# Minibinder variants against the acetolactate synthase small subunit

The target was the bacterial acetolactate synthase small subunit.

Target sequence: MEHVISVLVENKFGVLAHIAGLFSGRGFNIDSLAVGETEDPTVSRMTIVVHGDDAVVEQILKQLKRQVDVISAEDLSGTGNFVERELVLLKVASSAKNRREVIEIADIFRSKVVDVQHDSLTIEASGSGEKVAALIEMLKPYGIKAIARTGRIGLPRG

Starting binder: SARRRYLIALIGALRRLTRALDAVGGPPSERVKREAHLDARQYARENGVDLDQFDAAAKRVIALY

Computed backbone of the complex, before any changes:
């Protein structure tokens, strides 16, 4: 079961490593971890995407809430009422023969070409995890040379 | 090659879908989305595109609208 967990933490050295360790120690496969400051620069939000047993995730949330540097922790997937986005950069192999096809795919998925080289194009895309995954699948036949992705970030609706 | 011709056909079907949705001039209704999907799907079938692959990609494209 996929879980999108939002954790507000104090912006202190070492806190990120500690929080990630709680998930690793429980045998979760962490799909992504994204972090950034909030409107309060002393507070950061971590968005952690994992696949795991619901009961174990519930126990991790309880443990997170006990940490001194954790202000709040919430499983956004539990309510299902949230927005989520990911930004990705894709370096795609491109030749004079197939460049038009790659550009057309980028346009169809409302993404941007942000770098043009003789043998590659770099495409910037943002959206839901499902939208980003679909774009990547469409580009795979051309050869993906590199991916850089932020991981998903999320906020509750309302 | 056969692989490249297939990819071009898949791209063509998706472009047919986006052109129909773009032509609405504003947010397309759910009825318009469904009709555009079915029309592009027929094009995909006529051009030898795997309909499961087309439907999966088309769903993501429609979600952009």
């Amino acid at each position: 079961m996929e879980h999108v967990i939002s954790v507000l933490v104090e912006n202190k050295f070492g806190v990120l490593a500690h929080i990630a360790g709680l998930f690793s120690g429980r045998g979760f496969n962490i799909d992504s971890l994204a972090v950034g400051e909030t409107e309060d620069p002393t507070v950061s939000r971590m968005t952690i995407v994992v696949h795991g047993d619901d009961a174990v995730v519930e126990q991790i949330l309880k443990q997170l809430k006990r940490q001194v540097d954790v202000i709040s922790a919430e499983d956004l997937s539990g309510t299902g009422n949230f927005v989520e986005r990911e930004l990705v950069l894709l370096k795609v192999a491109s030749s004079a023969k197939n460049r038009r096809e790659v550009i057309e795919i980028a346009d169809i998925f409302r993404s941007k070409v942000v770098d043009v080289q003789h043998d590659s194009l770099t495409i910037e895309a943002s959206g839901s995890g499902e939208k980003v995954a679909a774009l990547i699948e469409m580009l795979k036949p051309y050869g993906i040379k590199a991916i850089a992705r932020t991981g998903r970030i999320g906020l509750p609706r309302g | 090659s056969a692989r490249r011709r297939y990819l071009i056909a898949l791209i063509g079907a998706l472009r047919r879908l986006t052109r129909a949705l773009d032509a609405v001039g504003g947010p397309p209704s759910e009825r318009v989305k469904r009709e555009a999907h079915l029309d592009a799907r027929q094009y995909a079938r006529e051009n030898g595109v795997d309909l499961d692959q087309f439907d999966a990609a088309a769903k993501r494209v429609i979600a952009l609208y």

All structures and binding outcomes below were computed predictions, and none was measured.

## Variant 1: A57->L

Here A57->L was examined, and predicted binding was greatly enhanced. On binder helix 3, A57 had only grazed target M138, whereas leucine packed against both M138 and A134. The longer nonpolar side chain probably filled space that alanine left empty over this hydrophobic patch. Elsewhere, binder R4 moved against target K97, and binder V61 lost contact with target I108. This variant became the current lead.

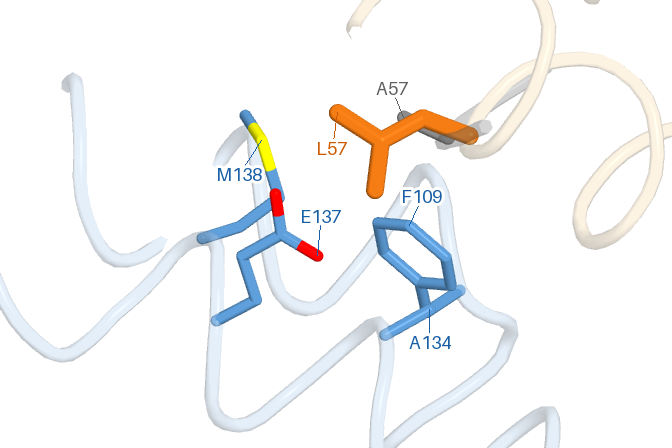
A57->L, with the old side chain in gray, the new one in orange, and target F109, A134, E137 and M138 in blue. In every panel, a dashed line is a polar contact in that particular model; the discussion ignores those that don't recur across predictions.

## Variant 2: L57->D/Y65->Q

When L57->D/Y65->Q was applied, predicted binding went down sharply. In the current lead, L57 covered target A134 and M138, and the terminal Y65 lay against target R110. The variant could not be placed reliably on the target. Burying a carboxylate on a nonpolar patch was a plausible cause, though the two mutations were not separated.

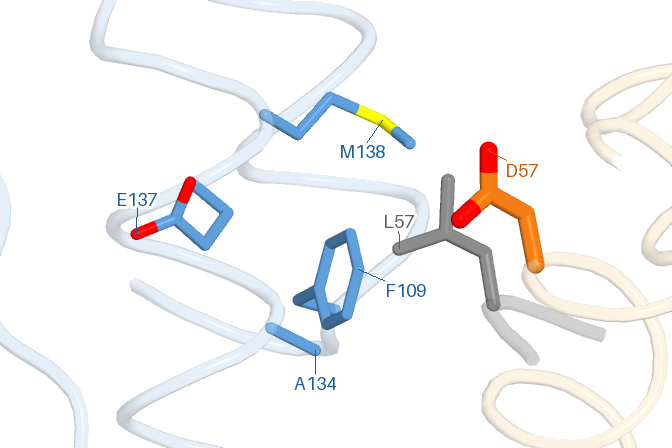
L57->D beside target F109, A134, E137 and M138.

## Variant 3: T18->E

As I read the prediction, T18->E was a large loss for binding. T18, on binder helix 1, had only brushed target I108, and the glutamate variant gave no dependable complex. A longer, negative side chain may have been unwelcome beside hydrophobic I108 and acidic D107 of the target.

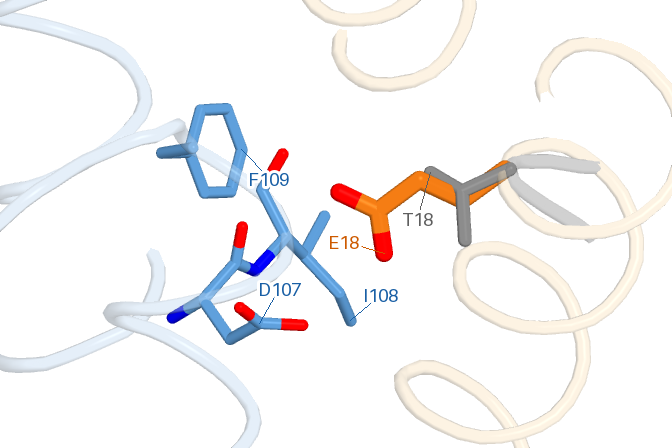
T18->E overlaid on the earlier design's pose, with target D107, I108 and F109.

## Variant 4: R15->L/R60->S

With R15->L/R60->S, the binder was expected to bind about as tightly. On helix 1, leucine gave up the salt bridges from R15 to target E104 and D107 but lay against E104 and I108. On helix 3, serine replaced the packing of R60 against target E130 and A134 with a hydrogen bond to E130. Binder L64 and Y65 also lost their packing with target R110. Neither mutation was kept.

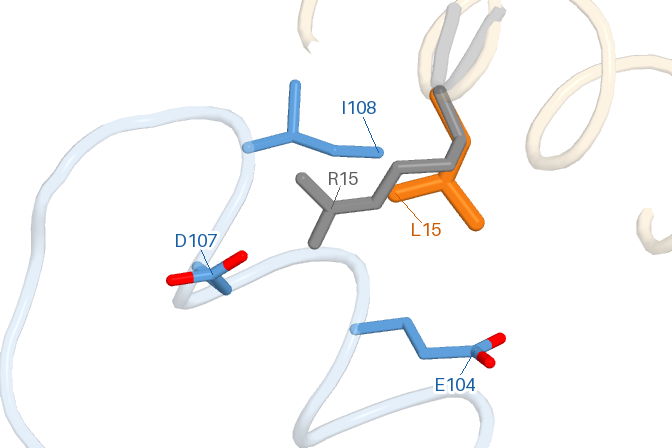
R15->L with target E104, D107 and I108.

## Variant 5: R15->N/L64->A

The model said R15->N/L64->A severely weakened the interface. Binder R15 had paired with target E104 and D107, while L64, on helix 3, had rested on target F109, R110 and K131. No trustworthy bound arrangement emerged. Since variant 4 had tolerated losing those salt bridges, suspicion fell on the shortened side chain at 64, though asparagine, a poor helix former, may also have contributed.

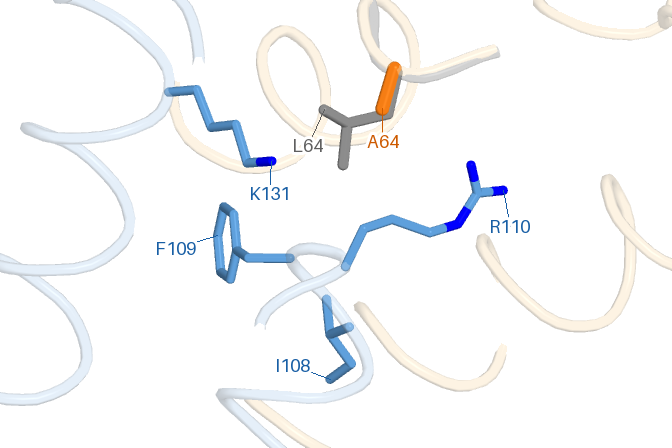
L64->A overlaid on the earlier design's pose, with target I108, F109, R110 and K131.

## Variant 6: L7->M/R60->V

For predicted binding, L7->M/R60->V was beneficial. On helix 1, methionine kept the contacts of L7 with target P141 and Y142 and also reached M138. Valine kept those of R60 with target E130 and A134 and added F109 and K131. Both seemed to extend the nonpolar packing, so neither could be credited alone. This variant became the current lead, carrying both mutations along with L57.

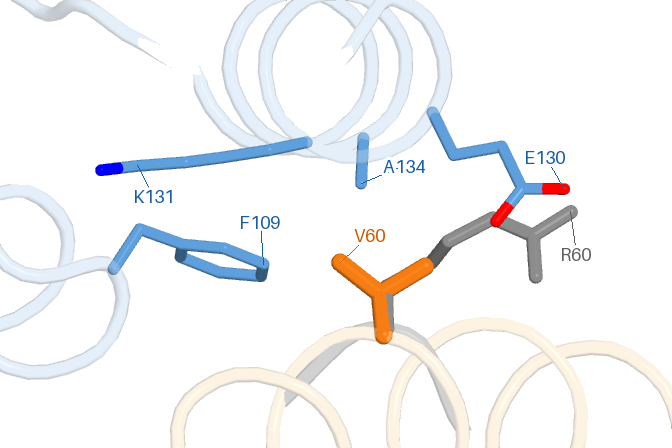
R60->V among target F109, E130, K131 and A134.

## Variant 7: R15->K

Here R15->K was examined, and modelled binding was essentially unaffected. Lysine preserved the salt bridge to target E104 and the contact with I108, but not the bridge to D107. Binder T18 also settled against target I108. The pairing with D107 appeared dispensable, and the current lead stayed as it was.

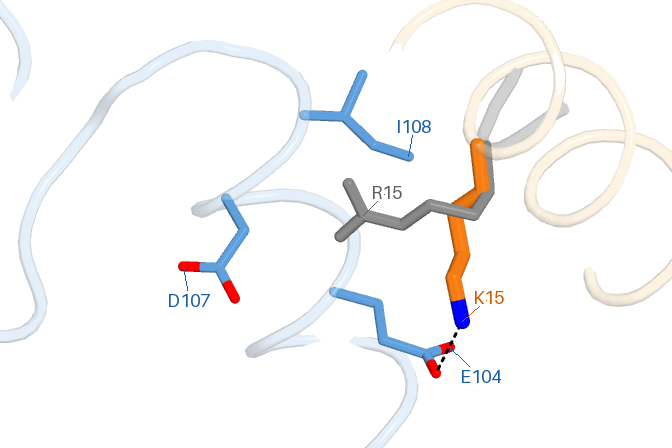
R15->K facing target E104, D107 and I108.

## Variant 8: I8->A

When I8->A was applied, predicted binding stayed roughly flat. I8, on binder helix 1, had leaned on target E101, whereas alanine made no lasting contact. Binder R4 also stopped packing against E101, which suggested that these contacts contributed little. The mutation was not carried forward.

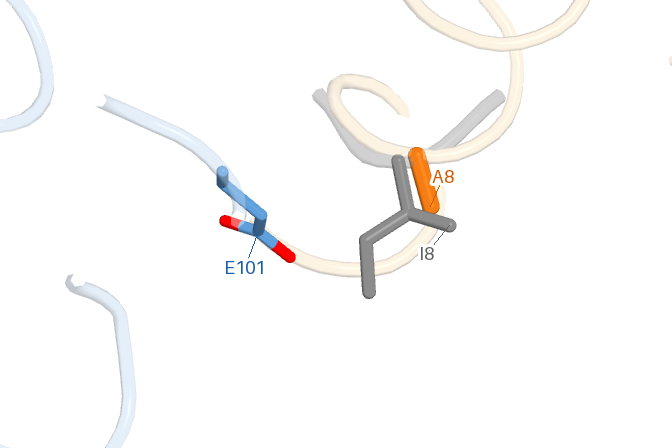
I8->A near target E101.

## Variant 9: L14->P/L57->I

My reading of the model was that L14->P/L57->I was a loss for binding. On helix 1, L14 had spanned target I108 and M138, but proline reached only I108. Isoleucine at 57 held target M138 and let go of A134. Other contacts shifted too: binder M7 left M138, binder I11 reached it, and binder K59 formed a salt bridge with target E130. Thinner packing or a proline-strained helix could each have explained the loss.

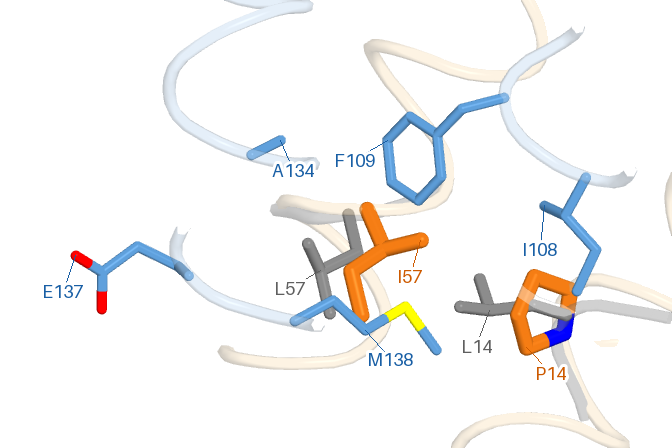
L14->P and L57->I with target I108, F109, A134, E137 and M138.

## Variant 10: L64->I

With L64->I, the binder was expected to hold on about as tightly. Isoleucine met the same target residues as leucine, F109, R110 and K131, so either shape seemed to serve. Binder V60 lost target F109, binder Q53 lost its hydrogen bond to target E137, and binder V61 gained target I108, with no evident net effect. The current lead retained L64.

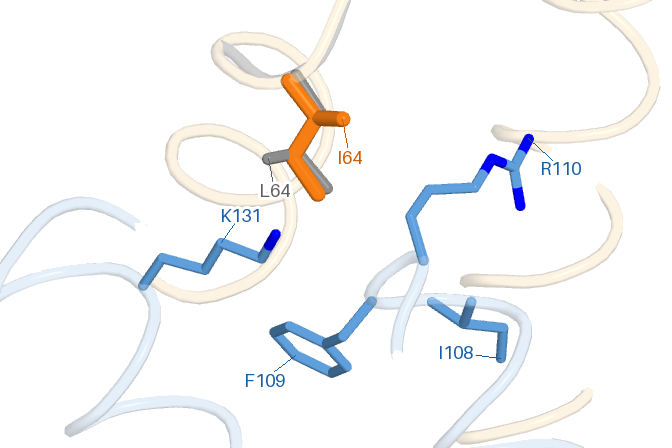
L64->I beside target I108, F109, R110 and K131.

## Variant 11: I8->R

The model said I8->R left the strength of the interface about the same. Arginine turned the packing against target E101 into a salt bridge. An exposed ion pair often gains little over solvation by water, which may have applied here. With alanine also tolerated, position 8 looked permissive, and I8 stayed.

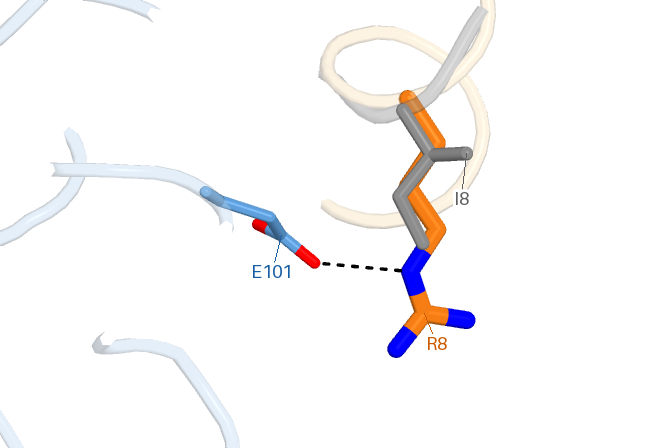
I8->R next to target E101.

## Variant 12: D22->Y/L57->I

For predicted binding, D22->Y/L57->I was very harmful. Binder position 22, on helix 1, only skimmed target R110 as either residue, while I57 again kept target M138 and lost A134. The binder's Q53 and V60 lost target E137 and F109, respectively, but variant 10 had tolerated that. Isoleucine, branched close to the backbone, may have fitted position 57 poorly. It was never tried alone, however, and the contacts did not explain why this pair fared worse than variant 9.

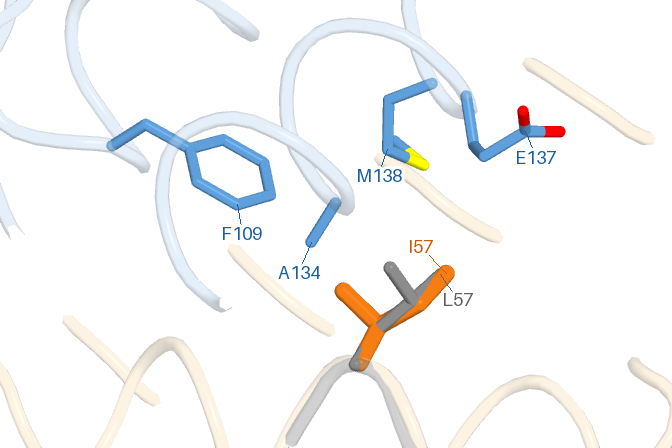
L57->I with target F109, A134, E137 and M138.

## Variant 13: I11->N

Here I11->N was examined, and computed binding was diminished. On binder helix 1, I11 had nestled against target E101, E104 and I105. Asparagine retained only I105 and added a hydrogen bond to target Y142, while binder R4 lost its packing with E101. The new polar bond apparently did not repay the lost hydrophobic surface.

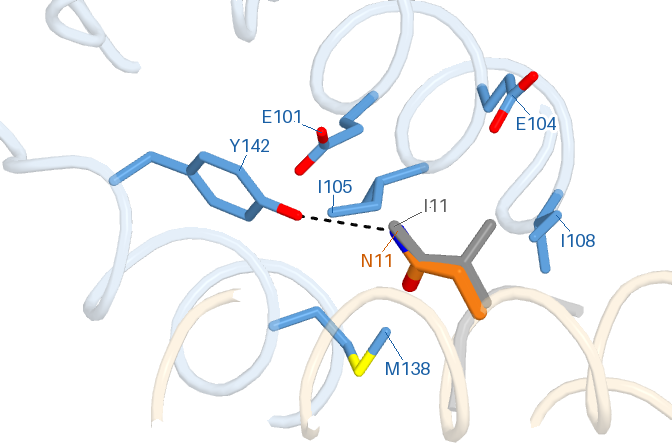
I11->N among target E101, E104, I105, I108, M138 and Y142.

## Variant 14: E30->A

When E30->A was applied, expected binding stayed level. This position lay on binder helix 2, and neither glutamate nor alanine made a persistent contact with the target, consistent with a site outside the interface. The current lead kept E30.

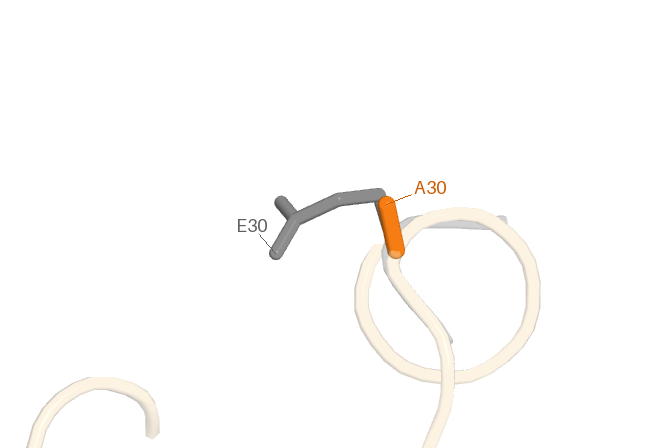
E30->A, with no target residue near enough to be drawn.

## Variant 15: V60->W

The way I saw the prediction, V60->W was a major loss for binding. Valine had fitted among target F109, E130, K131 and A134, whereas tryptophan touched only the charged E130 and K131. Binder Q53 also lost its hydrogen bond to target E137. The rigid indole was probably too bulky for a site that had accommodated flexible arginine and small serine.

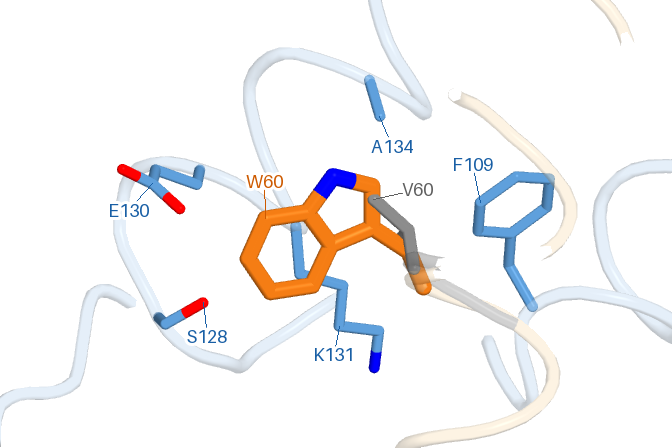
V60->W with target F109, S128, E130, K131 and A134.

## Variant 16: I11->E/Y65->Q

With I11->E/Y65->Q, the binder was expected to bind far less tightly. Glutamate at 11 kept target I105 but lost E101 and E104, and glutamine at 65 hardly reached target R110, where tyrosine had packed. A negative charge beside the target's glutamates was a likely penalty. Still, Y65->Q appeared in both this variant and variant 2, so it could have shared the blame.

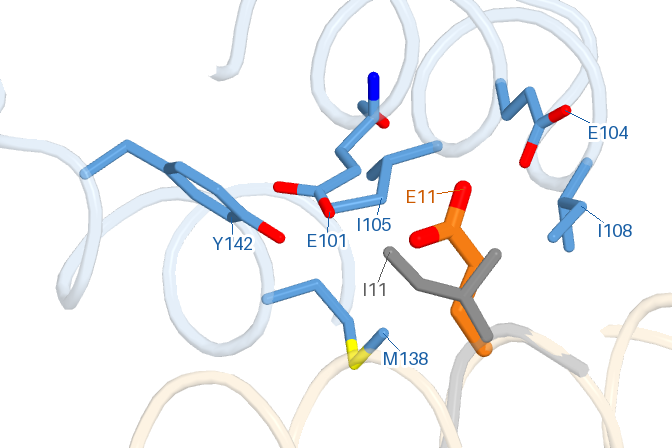
I11->E among target E101, E104, I105, I108, M138 and Y142.

## Variant 17: L10->F/D22->E

According to the model, L10->F/D22->E left the interface about as strong as before. On binder helix 1, phenylalanine lay against target M138 as leucine had, and E22 gave up the faint contact of D22 with target R110. The larger ring at 10 apparently fitted without finding a new partner. Neither mutation was adopted.

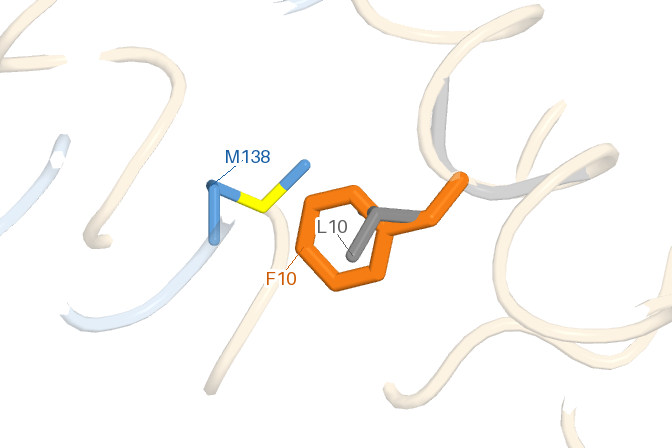
L10->F beside target M138.

## Variant 18: R4->E

For predicted binding, R4->E was inconsequential. Early in binder helix 1, R4 had formed a salt bridge with target E101 and a hydrogen bond to the backbone of target K97, while sitting near that lysine's positive charge. Glutamate instead made a salt bridge with K97, and binder I8 lost contact with E101. Having both charges nearby on the target may have allowed either sign here. R4 was retained.

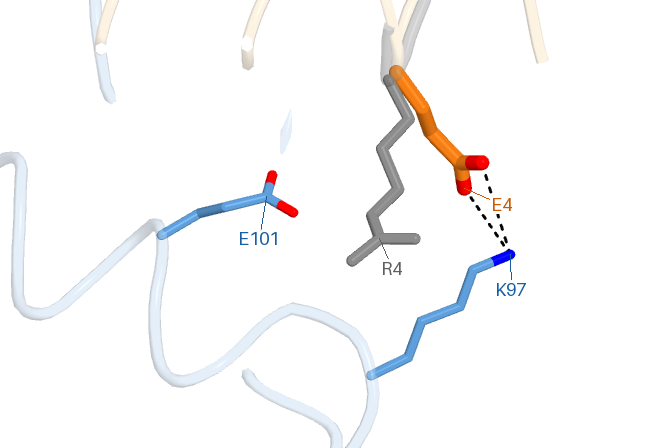
R4->E with target K97 and E101.

## Variant 19: M7->A/V60->Q

Here M7->A/V60->Q was examined, and predicted binding was reduced. M7 had covered target M138, P141 and Y142, but alanine merely grazed Y142. Glutamine at 60 stayed against target E130 and A134 and hydrogen bonded to E130, yet lost F109 and K131. Reduced nonpolar packing was the likely cause, though its share at each site was unresolved.

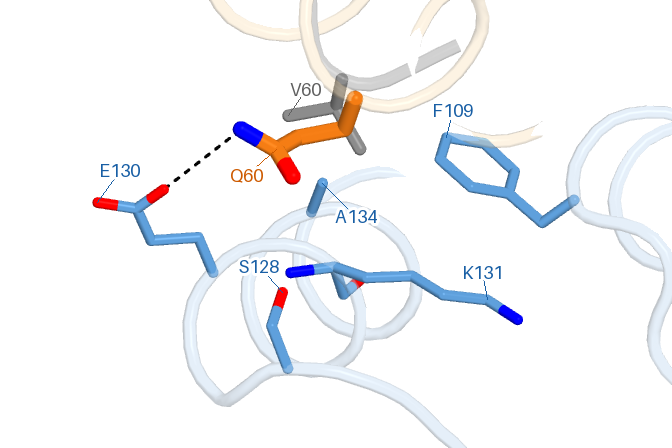
V60->Q with target F109, S128, E130, K131 and A134.

## The best design

Variant 6, carrying L7->M/A57->L/R60->V, finished as the best design. It was predicted to bind far better than the starting binder, with a confidently modelled interface.

Final sequence: SARRRYMIALIGALRRLTRALDAVGGPPSERVKREAHLDARQYARENGVDLDQFDALAKVVIALY

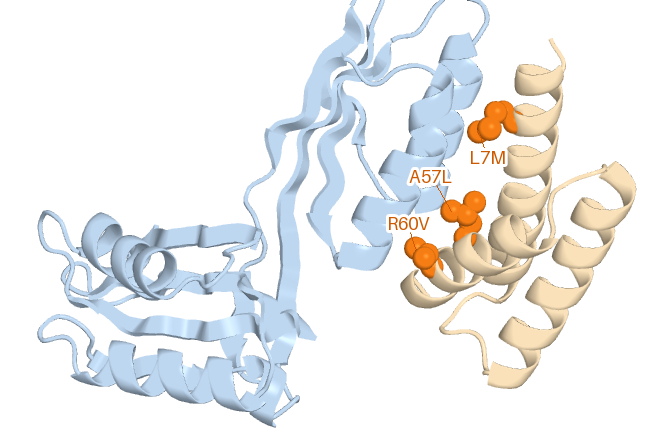
The whole final complex, with the target in pale blue, the binder in pale orange, and side chains that differ from the start as orange spheres.

## What this target wants from a binder

The predictions favored a nonpolar face on binder helices 1 and 3, covering target I105, I108, F109, A134 and M138. The clearest evidence was for leucine at binder position 57, reaching both A134 and M138, and for isoleucine over a polar residue at 11. Paired mutations also supported a long hydrophobic side chain at 7, compact valine at 60 and, less directly, leucine at 14 and tyrosine at 65. Position 64 accepted leucine or isoleucine, and 10 appeared to accept leucine or phenylalanine.

Salt bridges seemed to matter less, since those at binder positions 4, 8 and 15 could be swapped, added or trimmed with little predicted effect.

The predictions disfavored glutamate at binder position 18, asparagine at 11 and tryptophan at 60, each tried alone. Acidic residues at 11 or 57, isoleucine at 57, proline at 14 and alanine at 7 or 64 also looked best avoided, although each was seen only alongside a second mutation.